# Mutating a minibinder against a Mur ligase domain

The target was the Mur ligase C-terminal domain-containing protein from a Chloroflexia bacterium.

Target sequence, possibly one domain of the protein: MQVRLLFVPGPHGAQLIDDTYNASTPSVLSSLALLADLGGRRRVAVLGDMRELGSVAHEEHRVVGRRAGEIAEVVVTYGDLARLIAEEAQAVPRPKERPLTVRSFGLDQRGELVAYLRDELRDGDVALLKGSRGLRMEQLVAALRTDAGGESDVGPTPDAVREA

Starting minibinder: GLYIPIPFFDPPENGYIEQKDMEVDEDTKRVWGIVQYYFNGELKMEIEFVNVSFDTFSRTVKFMMKAQFGLLVKVLLR

Predicted starting complex, target first:
């Protein structure tokens, strides 16, 4: 198993964790555990579709969603299967002092997703971004990172991303 | 080159950590660089840090190293 992570600054003092090379259920759960351990003032999980799961795709997205709902304060999803992550996160029982914000974006809403995160992220946030390689979520990180001119337009959704 | 000690953690036999292009700003206490973990000569993990705190750096490396040995950790905790 190969782990590739990139830690870069994001909007308004937030910390971004670029974990976008690929995604499997074990790797997402491991990265969510890291996010929980790092803490910060608020944990943000930006999770895309996990592809090539075949018949277990729905259950595996729900597994990830349950864990995300347990540890994050904000869950953002990207893609159709990832809506199951959002559904399951919303259903997790939580202490009233730790409310959950959930927002979902379709594959054709990359610009809206980036704009949302630019407005939502705050100083003290730690945001994990992870999804299948075909989603090209590294482009979302490139648009958000503040150390390398992250004001670039992400552009229209590529056809390869839409085939999901 | 510069190496940032990771306290209270020793890699297992046949594993080692390399640190590359490490930089520290002593005034702001921020860290840049690349940490790689090898096991049996194979690169298992690479983490690049751009402008992170010492705490973030230390916690991330320690956590990810422990995650590589999840089975061993489970045995030790039982």
């Amino acid at each position: 198993m190969q782990v590739r992570l990139l830690f870069v600054p994001g909007p308004h003092g937030a910390q971004l964790i670029d974990d976008t090379y690929n995604a499997s259920t074990p790797s997402v759960l491991s990265s969510l555990a890291l996010l929980a351990d790092l803490g910060g003032r608020r944990r943000v999980a930006v999770l895309g579709d996990m592809r090539e799961l075949g018949s277990v795709a729905h259950e595996e997205h729900r597994v990830v969603g349950r864990r995300a709902g347990e540890i994050a304060e904000v869950v953002v999803t990207y893609g159709d299967l990832a809506r199951l992550i959002a559904e399951e996160a919303q259903a997790v029982p939580r202490p009233k002092e730790r409310p959950l914000t959930v927002r979902s974006f379709g594959l054709d809403q990359r610009g809206e997703l980036v704009a949302y995160l630019r407005d939502e992220l705050r100083d003290g946030d730690v945001a994990l971004l992870k999804g299948s390689r075909g989603l090209r979520m590294e482009q979302l990180v490139a648009a958000l990172r503040t150390d390398a001119g992250g004001e670039s337009d992400v552009g229209p959704t590529p056809d390869a991303v839409r085939e999901a | 080159g510069l190496y940032i000690p990771i306290p209270f953690f020793d890699p297992p036999e046949n594993g080692y950590i390399e640190q590359k292009d490490m930089e520290v700003d002593e005034d702001t206490k921020r860290v840049w660089g690349i940490v790689q973990y090898y096991f049996n000569g194979e690169l298992k993990m690479e983490i690049e840090f751009v402008n992170v705190s010492f705490d973030t750096f230390s916690r991330t490396v320690k956590f990810m190293m422990k995650a590589q040995f999840g089975l061993l950790v489970k045995v030790l905790l039982r």

All structures and binding outcomes here were computed, and none was checked by experiment.

## Step 1: Positions 48, 59 and 63

The binder received E to Q at position 48, R to Q at position 59 and F to M at position 63. Its strand residue E48 had formed backbone hydrogen bonds with target L5 and F7 and touched L6. On its helix, R59 had rested against target L38, and F63 against A33, L34 and D37.

The variant was a much poorer predicted binder, so the starting design remained the current lead. Q48 kept its contacts, but the binder shifted: Q59 hydrogen-bonded to target G39 and R41, and M63 lay against D37 and L38. Losing the aromatic ring may have unseated the helix, though no mutation was tested alone.

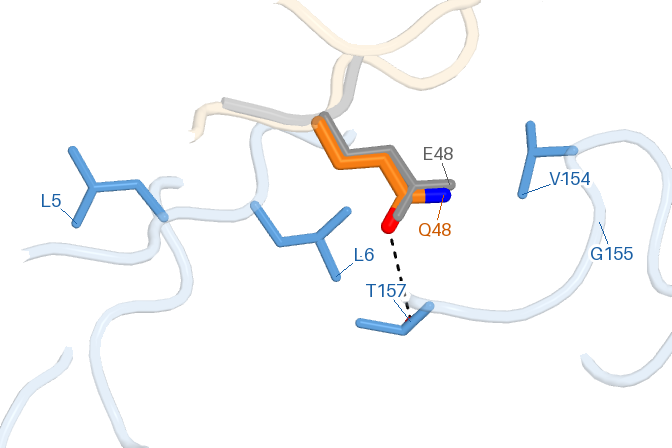
E to Q at position 48 near target L5 and L6, with the old binder overlaid on the new pose (old side chain gray, new orange, target blue). The close-ups each come from a single predicted structure, whose polar contacts are dashed; only those that persist from model to model count as bonds in the text.

## Step 2: Positions 44, 63 and 64

The mutations were K to H at position 44, F to L at position 63 and M to L at position 64. Binder K44 had a backbone hydrogen bond to target V3, F63 covered A33, L34 and D37, and M64 touched V3 and L5.

Together they were predicted to weaken binding and were dropped. H44 added a backbone bond to target Q2, but L63 lost A33 and L64 lost V3. The shorter leucines probably covered less nonpolar surface.

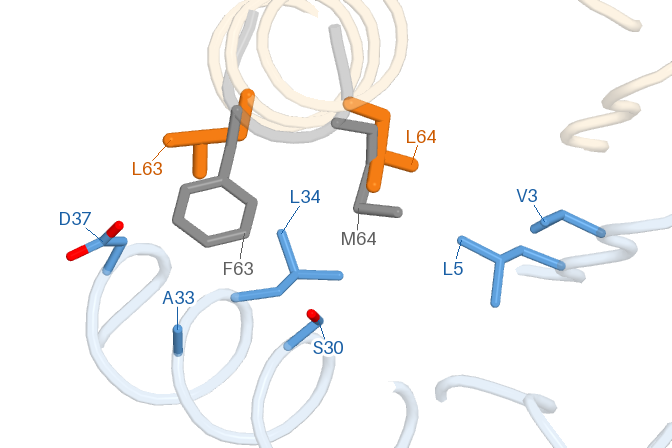
F to L at position 63 and M to L at position 64, with target V3, L5, A33, L34 and D37.

## Step 3: Positions 50, 51 and 52

This step combined V to S at position 50, N to I at position 51 and V to I at position 52. Binder V50 had paired with the backbone of target F7 and nestled against V8, P9 and D147. N51 grazed target Q15, and V52 touched F7.

The set was expected to reduce affinity sharply, and no reliable complex emerged. Small, polar serine may be a poor substitute for the well-packed valine, but the isoleucines could also be responsible.

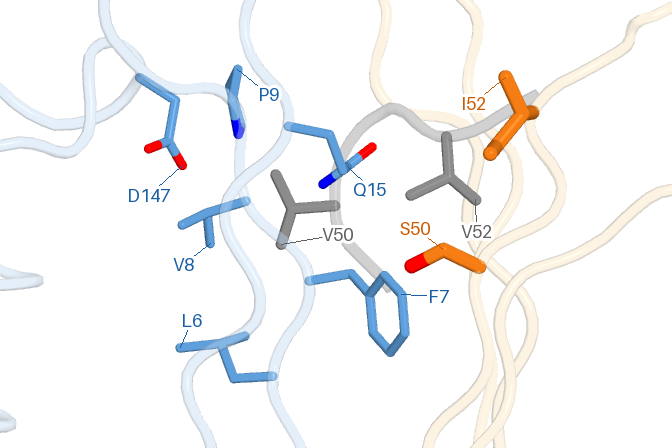
V to S at position 50 and V to I at position 52, overlaid on the earlier pose near target F7, V8 and P9.

## Step 4: Positions 44, 59 and 64

Next came K to L at position 44, R to K at position 59 and M to Q at position 64. The old residues had contacted target V3 (through the backbone), L38, and the V3 and L5 pair, respectively.

This was a better predicted binder and became the current lead. L44 added a backbone bond to target Q2, while K59 and Q64 kept their predecessors' partners. Glutamine can pack through its methylene groups while offering a polar tip, but these similar contacts did not reveal which mutation helped.

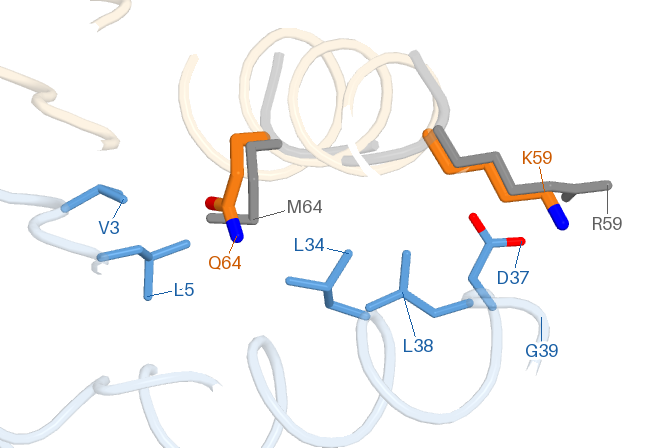
M to Q at position 64 and R to K at position 59, with target V3, L5 and L38.

## Step 5: Positions 24, 48 and 59

The lead received V to I at position 24, E to I at position 48 and K to R at position 59. Binder V24 had no stable target contact, E48 paired with target L5 and F7 beside L6, and K59 touched L38.

The combination was predicted to be neutral and was not kept. The contacts stayed the same, plausibly because backbone pairing needs no particular side chain and both lysine and arginine can lay a long stalk against leucine.

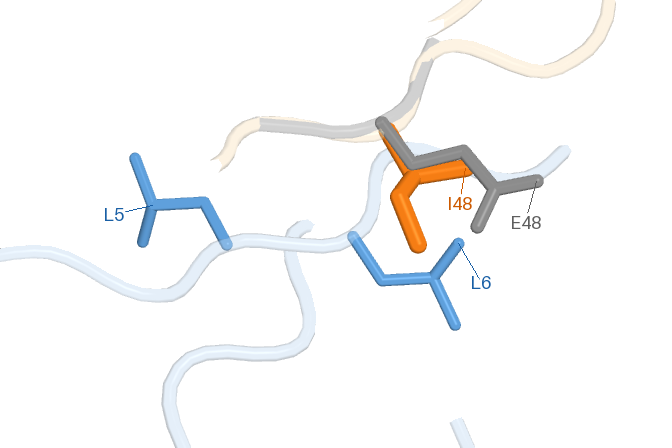
E to I at position 48, beside target L5 and L6.

## Step 6: Position 50

The only mutation was V to L at position 50. The valine had bonded to the backbone of target F7 and fitted against V8, P9 and D147.

Leucine was predicted to impair binding severely, leaving no dependable pose. Both residues are hydrophobic, so shape probably mattered: valine is compact and branches near the backbone, which suits a strand.

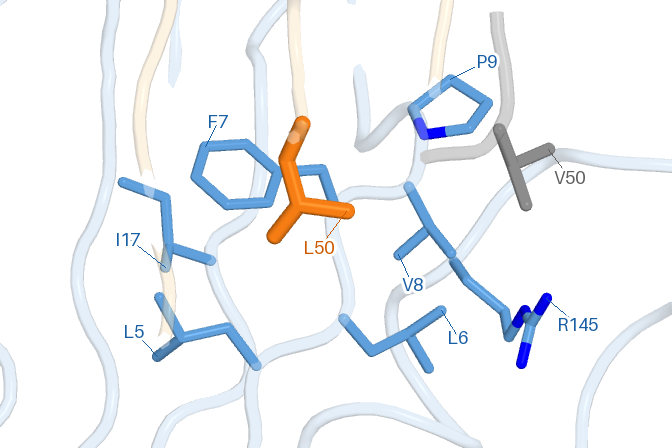
V to L at position 50, overlaid on the earlier pose near target F7, V8 and P9.

## Step 7: Positions 43, 63 and 69

This variant carried L to K at position 43, F to W at position 63 and F to N at position 69. Binder L43 had leaned on target M1, F63 on A33 and L34, and F69 only lightly on V3.

The trio was predicted to be strongly deleterious. W63 reached target L5, S30 and L34 and hydrogen-bonded to the S30 backbone. However, K43 only brushed M1 and Q2, N69 had no lasting contact, and binder Q64 lost V3. Weaker nonpolar packing near the target's N-terminus may have outweighed the new bond.

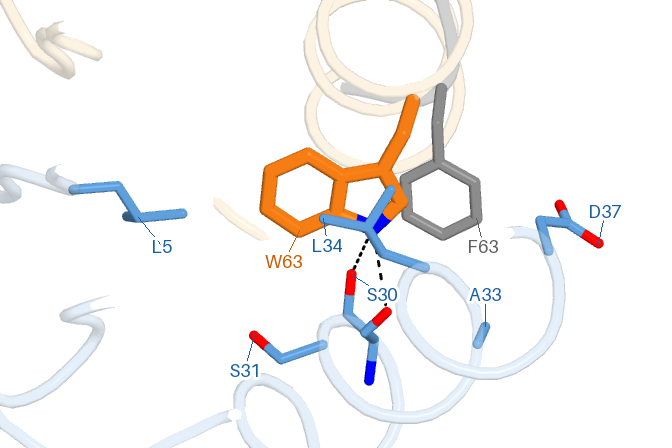
F to W at position 63, with target L5, S30, A33 and L34.

## Step 8: Position 44

A single mutation, L to K at position 44, restored the starting residue. The leucine had made backbone bonds to target Q2 and V3.

Lysine was predicted to strengthen binding and entered the current lead. Both bonds persisted, while binder I47 gained target V3 and F63 regained D37. Lysine may suit a partly exposed site, though the contacts did not show why. The gain in step 4 therefore probably came from position 59 or 64.

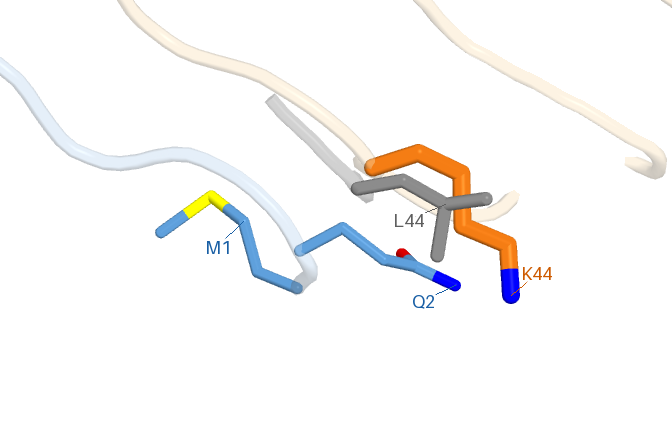
L to K at position 44, beside target M1 and Q2.

## Step 9: Position 44

The same site then received K to N at position 44. The lysine's backbone had paired with target Q2 and V3.

Asparagine made a poorer predicted binder. The Q2 bond disappeared, binder I47 lost target V3, and Q64 lost V3 and L5. New contacts, including a salt bridge from binder E46 to target R4, did not compensate. Asparagine's low preference for strands may have loosened the pairing.

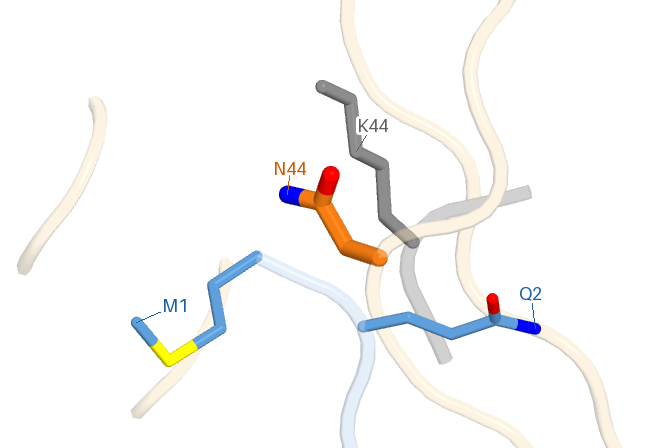
K to N at position 44, beside target M1 and Q2.

## Step 10: Position 47

The mutation was I to F at position 47, where the binder's isoleucine had spanned target V3, L5 and F7.

Affinity was expected to fall steeply. F47 touched only L5, the binder moved, and its K44 lost both backbone bonds to the target. The bulky ring probably could not fit between the paired strands' side chains.

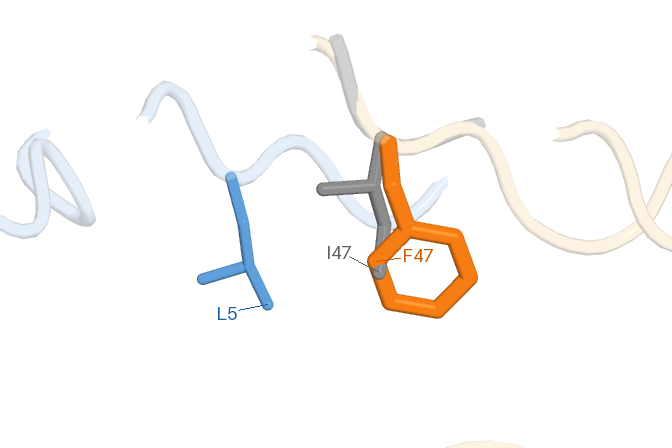
I to F at position 47 near target L5, with the old binder overlaid on the new pose.

## Step 11: Positions 46, 52 and 68

This step introduced E to Q at position 46, V to R at position 52 and Q to E at position 68. Binder E46 had paired with target V3 and L5, V52 touched F7, and Q68 touched V3 and hydrogen-bonded to S30.

These mutations were predicted to weaken binding greatly, and no credible pose was found. Placing charges beside nonpolar F7 and V3 may have been costly, though their effects could not be separated.

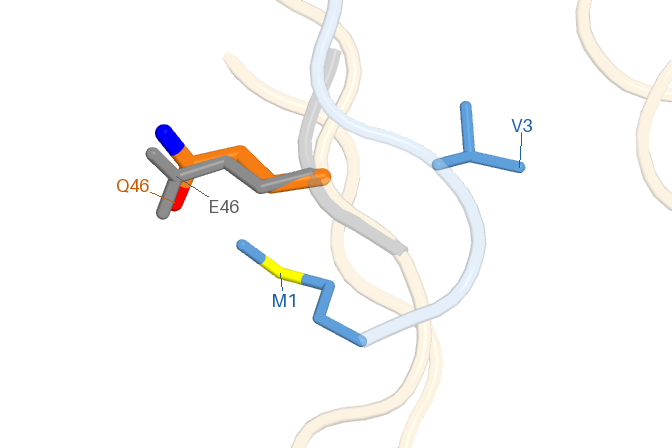
E to Q at position 46, overlaid on the earlier pose near target M1 and V3.

## Step 12: Positions 43, 63 and 69

The lead received L to F at position 43, F to Y at position 63 and F to H at position 69. Binder L43 had contacted target M1, F63 the patch of A33, L34 and D37, and F69 Q2.

The result was a far poorer predicted binder with a displaced pose. F43 still touched M1, but Y63 only skimmed D37 and H69 had no stable partner. Tyrosine's hydroxyl may have been hard to accommodate against the target helix, although it was not tested alone.

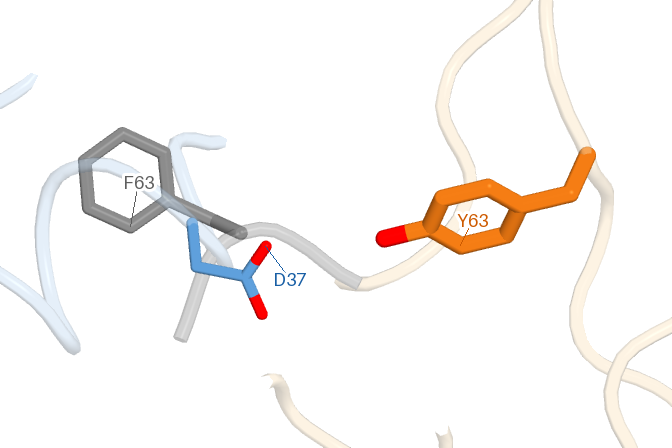
F to Y at position 63 near target D37, with the old binder overlaid on the new pose.

## Step 13: Position 49

Here the mutation was F to Q at position 49, a binder strand residue that had lain against target F7.

Glutamine was predicted to be highly deleterious. It still touched F7, but the binder shifted and its I47 lost target V3. A flexible, polar chain probably supported F7 less well than a broad ring.

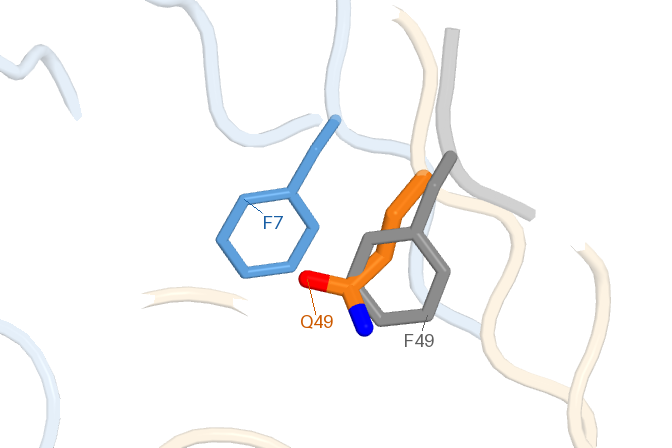
F to Q at position 49, beside target F7.

## Step 14: Positions 44, 46 and 64

The mutations were K to L at position 44, E to Q at position 46 and Q to M at position 64. Binder K44 had paired with target Q2 and V3, E46 with V3 and L5, and Q64 had packed against V3 and L5.

The set was predicted to impair binding. Q46 kept its backbone bonds, but L44 lost Q2, M64 had no steady contact, and binder I47 and Q68 lost V3. This fitted the earlier preference for lysine at 44, though the other mutations may have contributed.

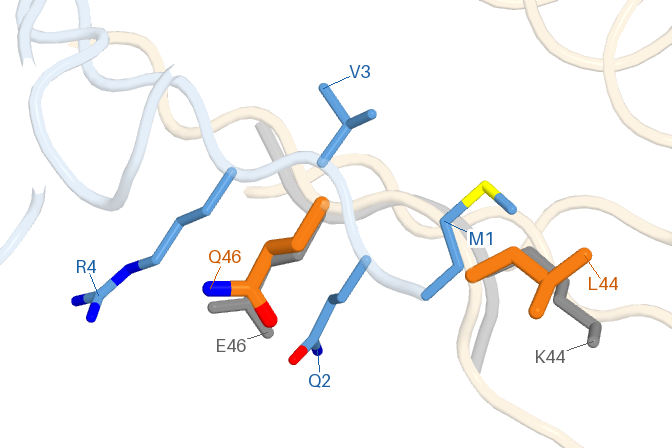
E to Q at position 46 and K to L at position 44, with target M1, Q2, V3 and R4.

## Step 15: Position 52

This step tried V to T at position 52, where the binder's valine had touched target F7.

Predicted binding was essentially unchanged, so the lead stayed. T52 kept F7, while binder N51 reached target P9 and T56 reached L38. Threonine's valine-like shape probably preserved the fit.

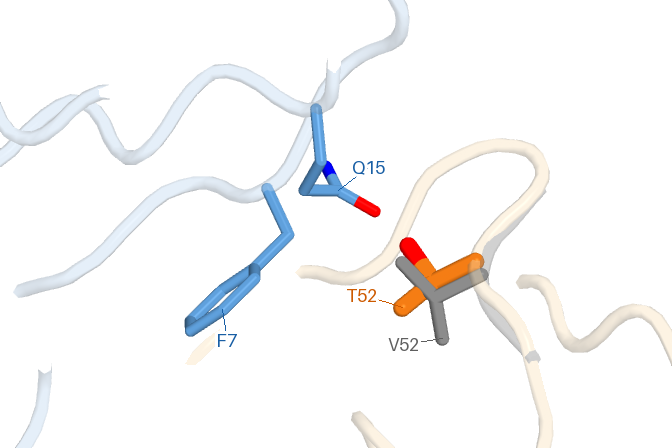
V to T at position 52, with target F7 and Q15.

## Step 16: Positions 36, 39 and 64

The variant combined Q to E at position 36, F to K at position 39 and Q to E at position 64. Of these binder residues, only Q64 had steady target contacts, with V3 and L5.

The mutations were expected to reduce affinity greatly. The pose moved, E64 merely grazed target L34, and binder Q68 lost V3 and S30. A charge beside nonpolar residues could explain this, as could disturbance of the binder's fold by the other mutations.

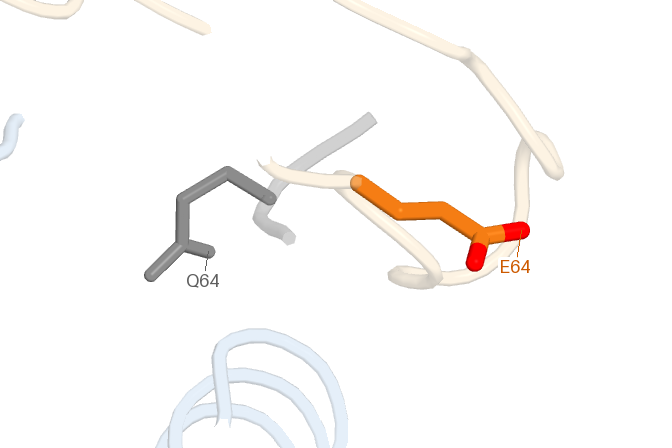
Q to E at position 64, with the old binder overlaid on the new pose and no target residues drawn.

## Step 17: Position 49

The mutation was F to V at position 49, replacing the ring that had packed against target F7.

Valine made a much poorer predicted binder, with no trustworthy pose. Taken with glutamine in step 13, this suggested that the site needs a large ring and that hydrophobicity alone is insufficient.

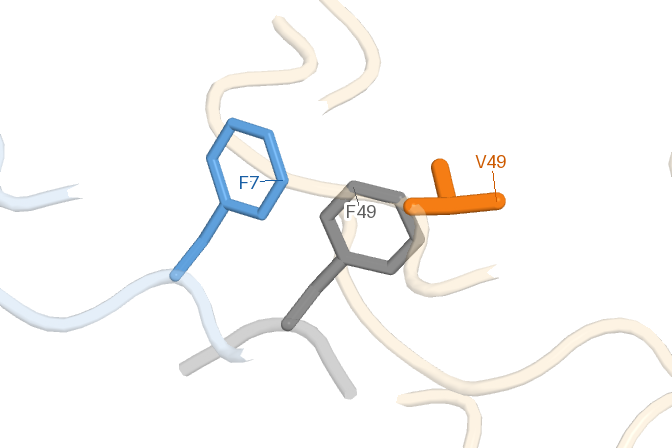
F to V at position 49, overlaid on the earlier pose near target F7.

## Step 18: Positions 43, 44 and 46

The lead received L to T at position 43, K to R at position 44 and E to L at position 46. Binder L43 had touched target M1, while K44 and E46 paired with Q2, V3 and L5.

The combination was predicted to weaken binding drastically and gave no reliable pose. Changing three nearby residues may have disrupted this end of the strand, but the cause remained unresolved.

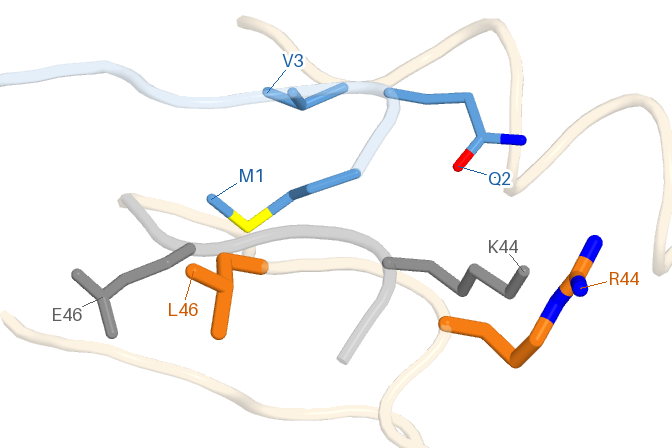
E to L at position 46 and K to R at position 44, overlaid on the earlier pose near target M1, Q2 and V3.

## What the predictions favor

The best design came from step 8 and differed from the start by R to K at position 59 and M to Q at position 64.

Final sequence: GLYIPIPFFDPPENGYIEQKDMEVDEDTKRVWGIVQYYFNGELKMEIEFVNVSFDTFSKTVKFQMKAQFGLLVKVLLR

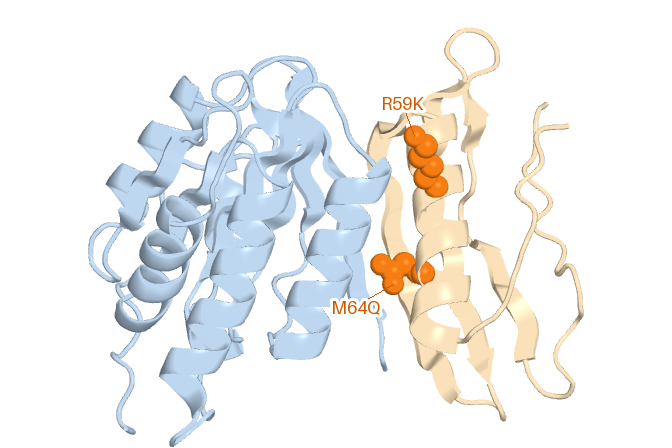
The final complex, with the target pale blue, the binder pale orange and side chains differing from the start as orange spheres.

The predictions favor a binder strand whose positions 44, 46, 48 and 50 pair with the target backbone between Q2 and F7. Lysine did best at 44, while 48 appeared tolerant. The clearest side-chain preferences were isoleucine at 47 across target V3, L5 and F7, phenylalanine at 49 against F7, and compact valine at 50. Valine or threonine suited 52.

On the binder helix, where the evidence came from combined mutations, the predictions favor phenylalanine at 63 against target A33, L34 and D37, uncharged glutamine at 64 and 68 near V3, and lysine or arginine at 59 beside L38. They argue against extra bulk at 47 or 50, removing the ring at 49 and, less certainly, placing charges against the target's nonpolar strand residues.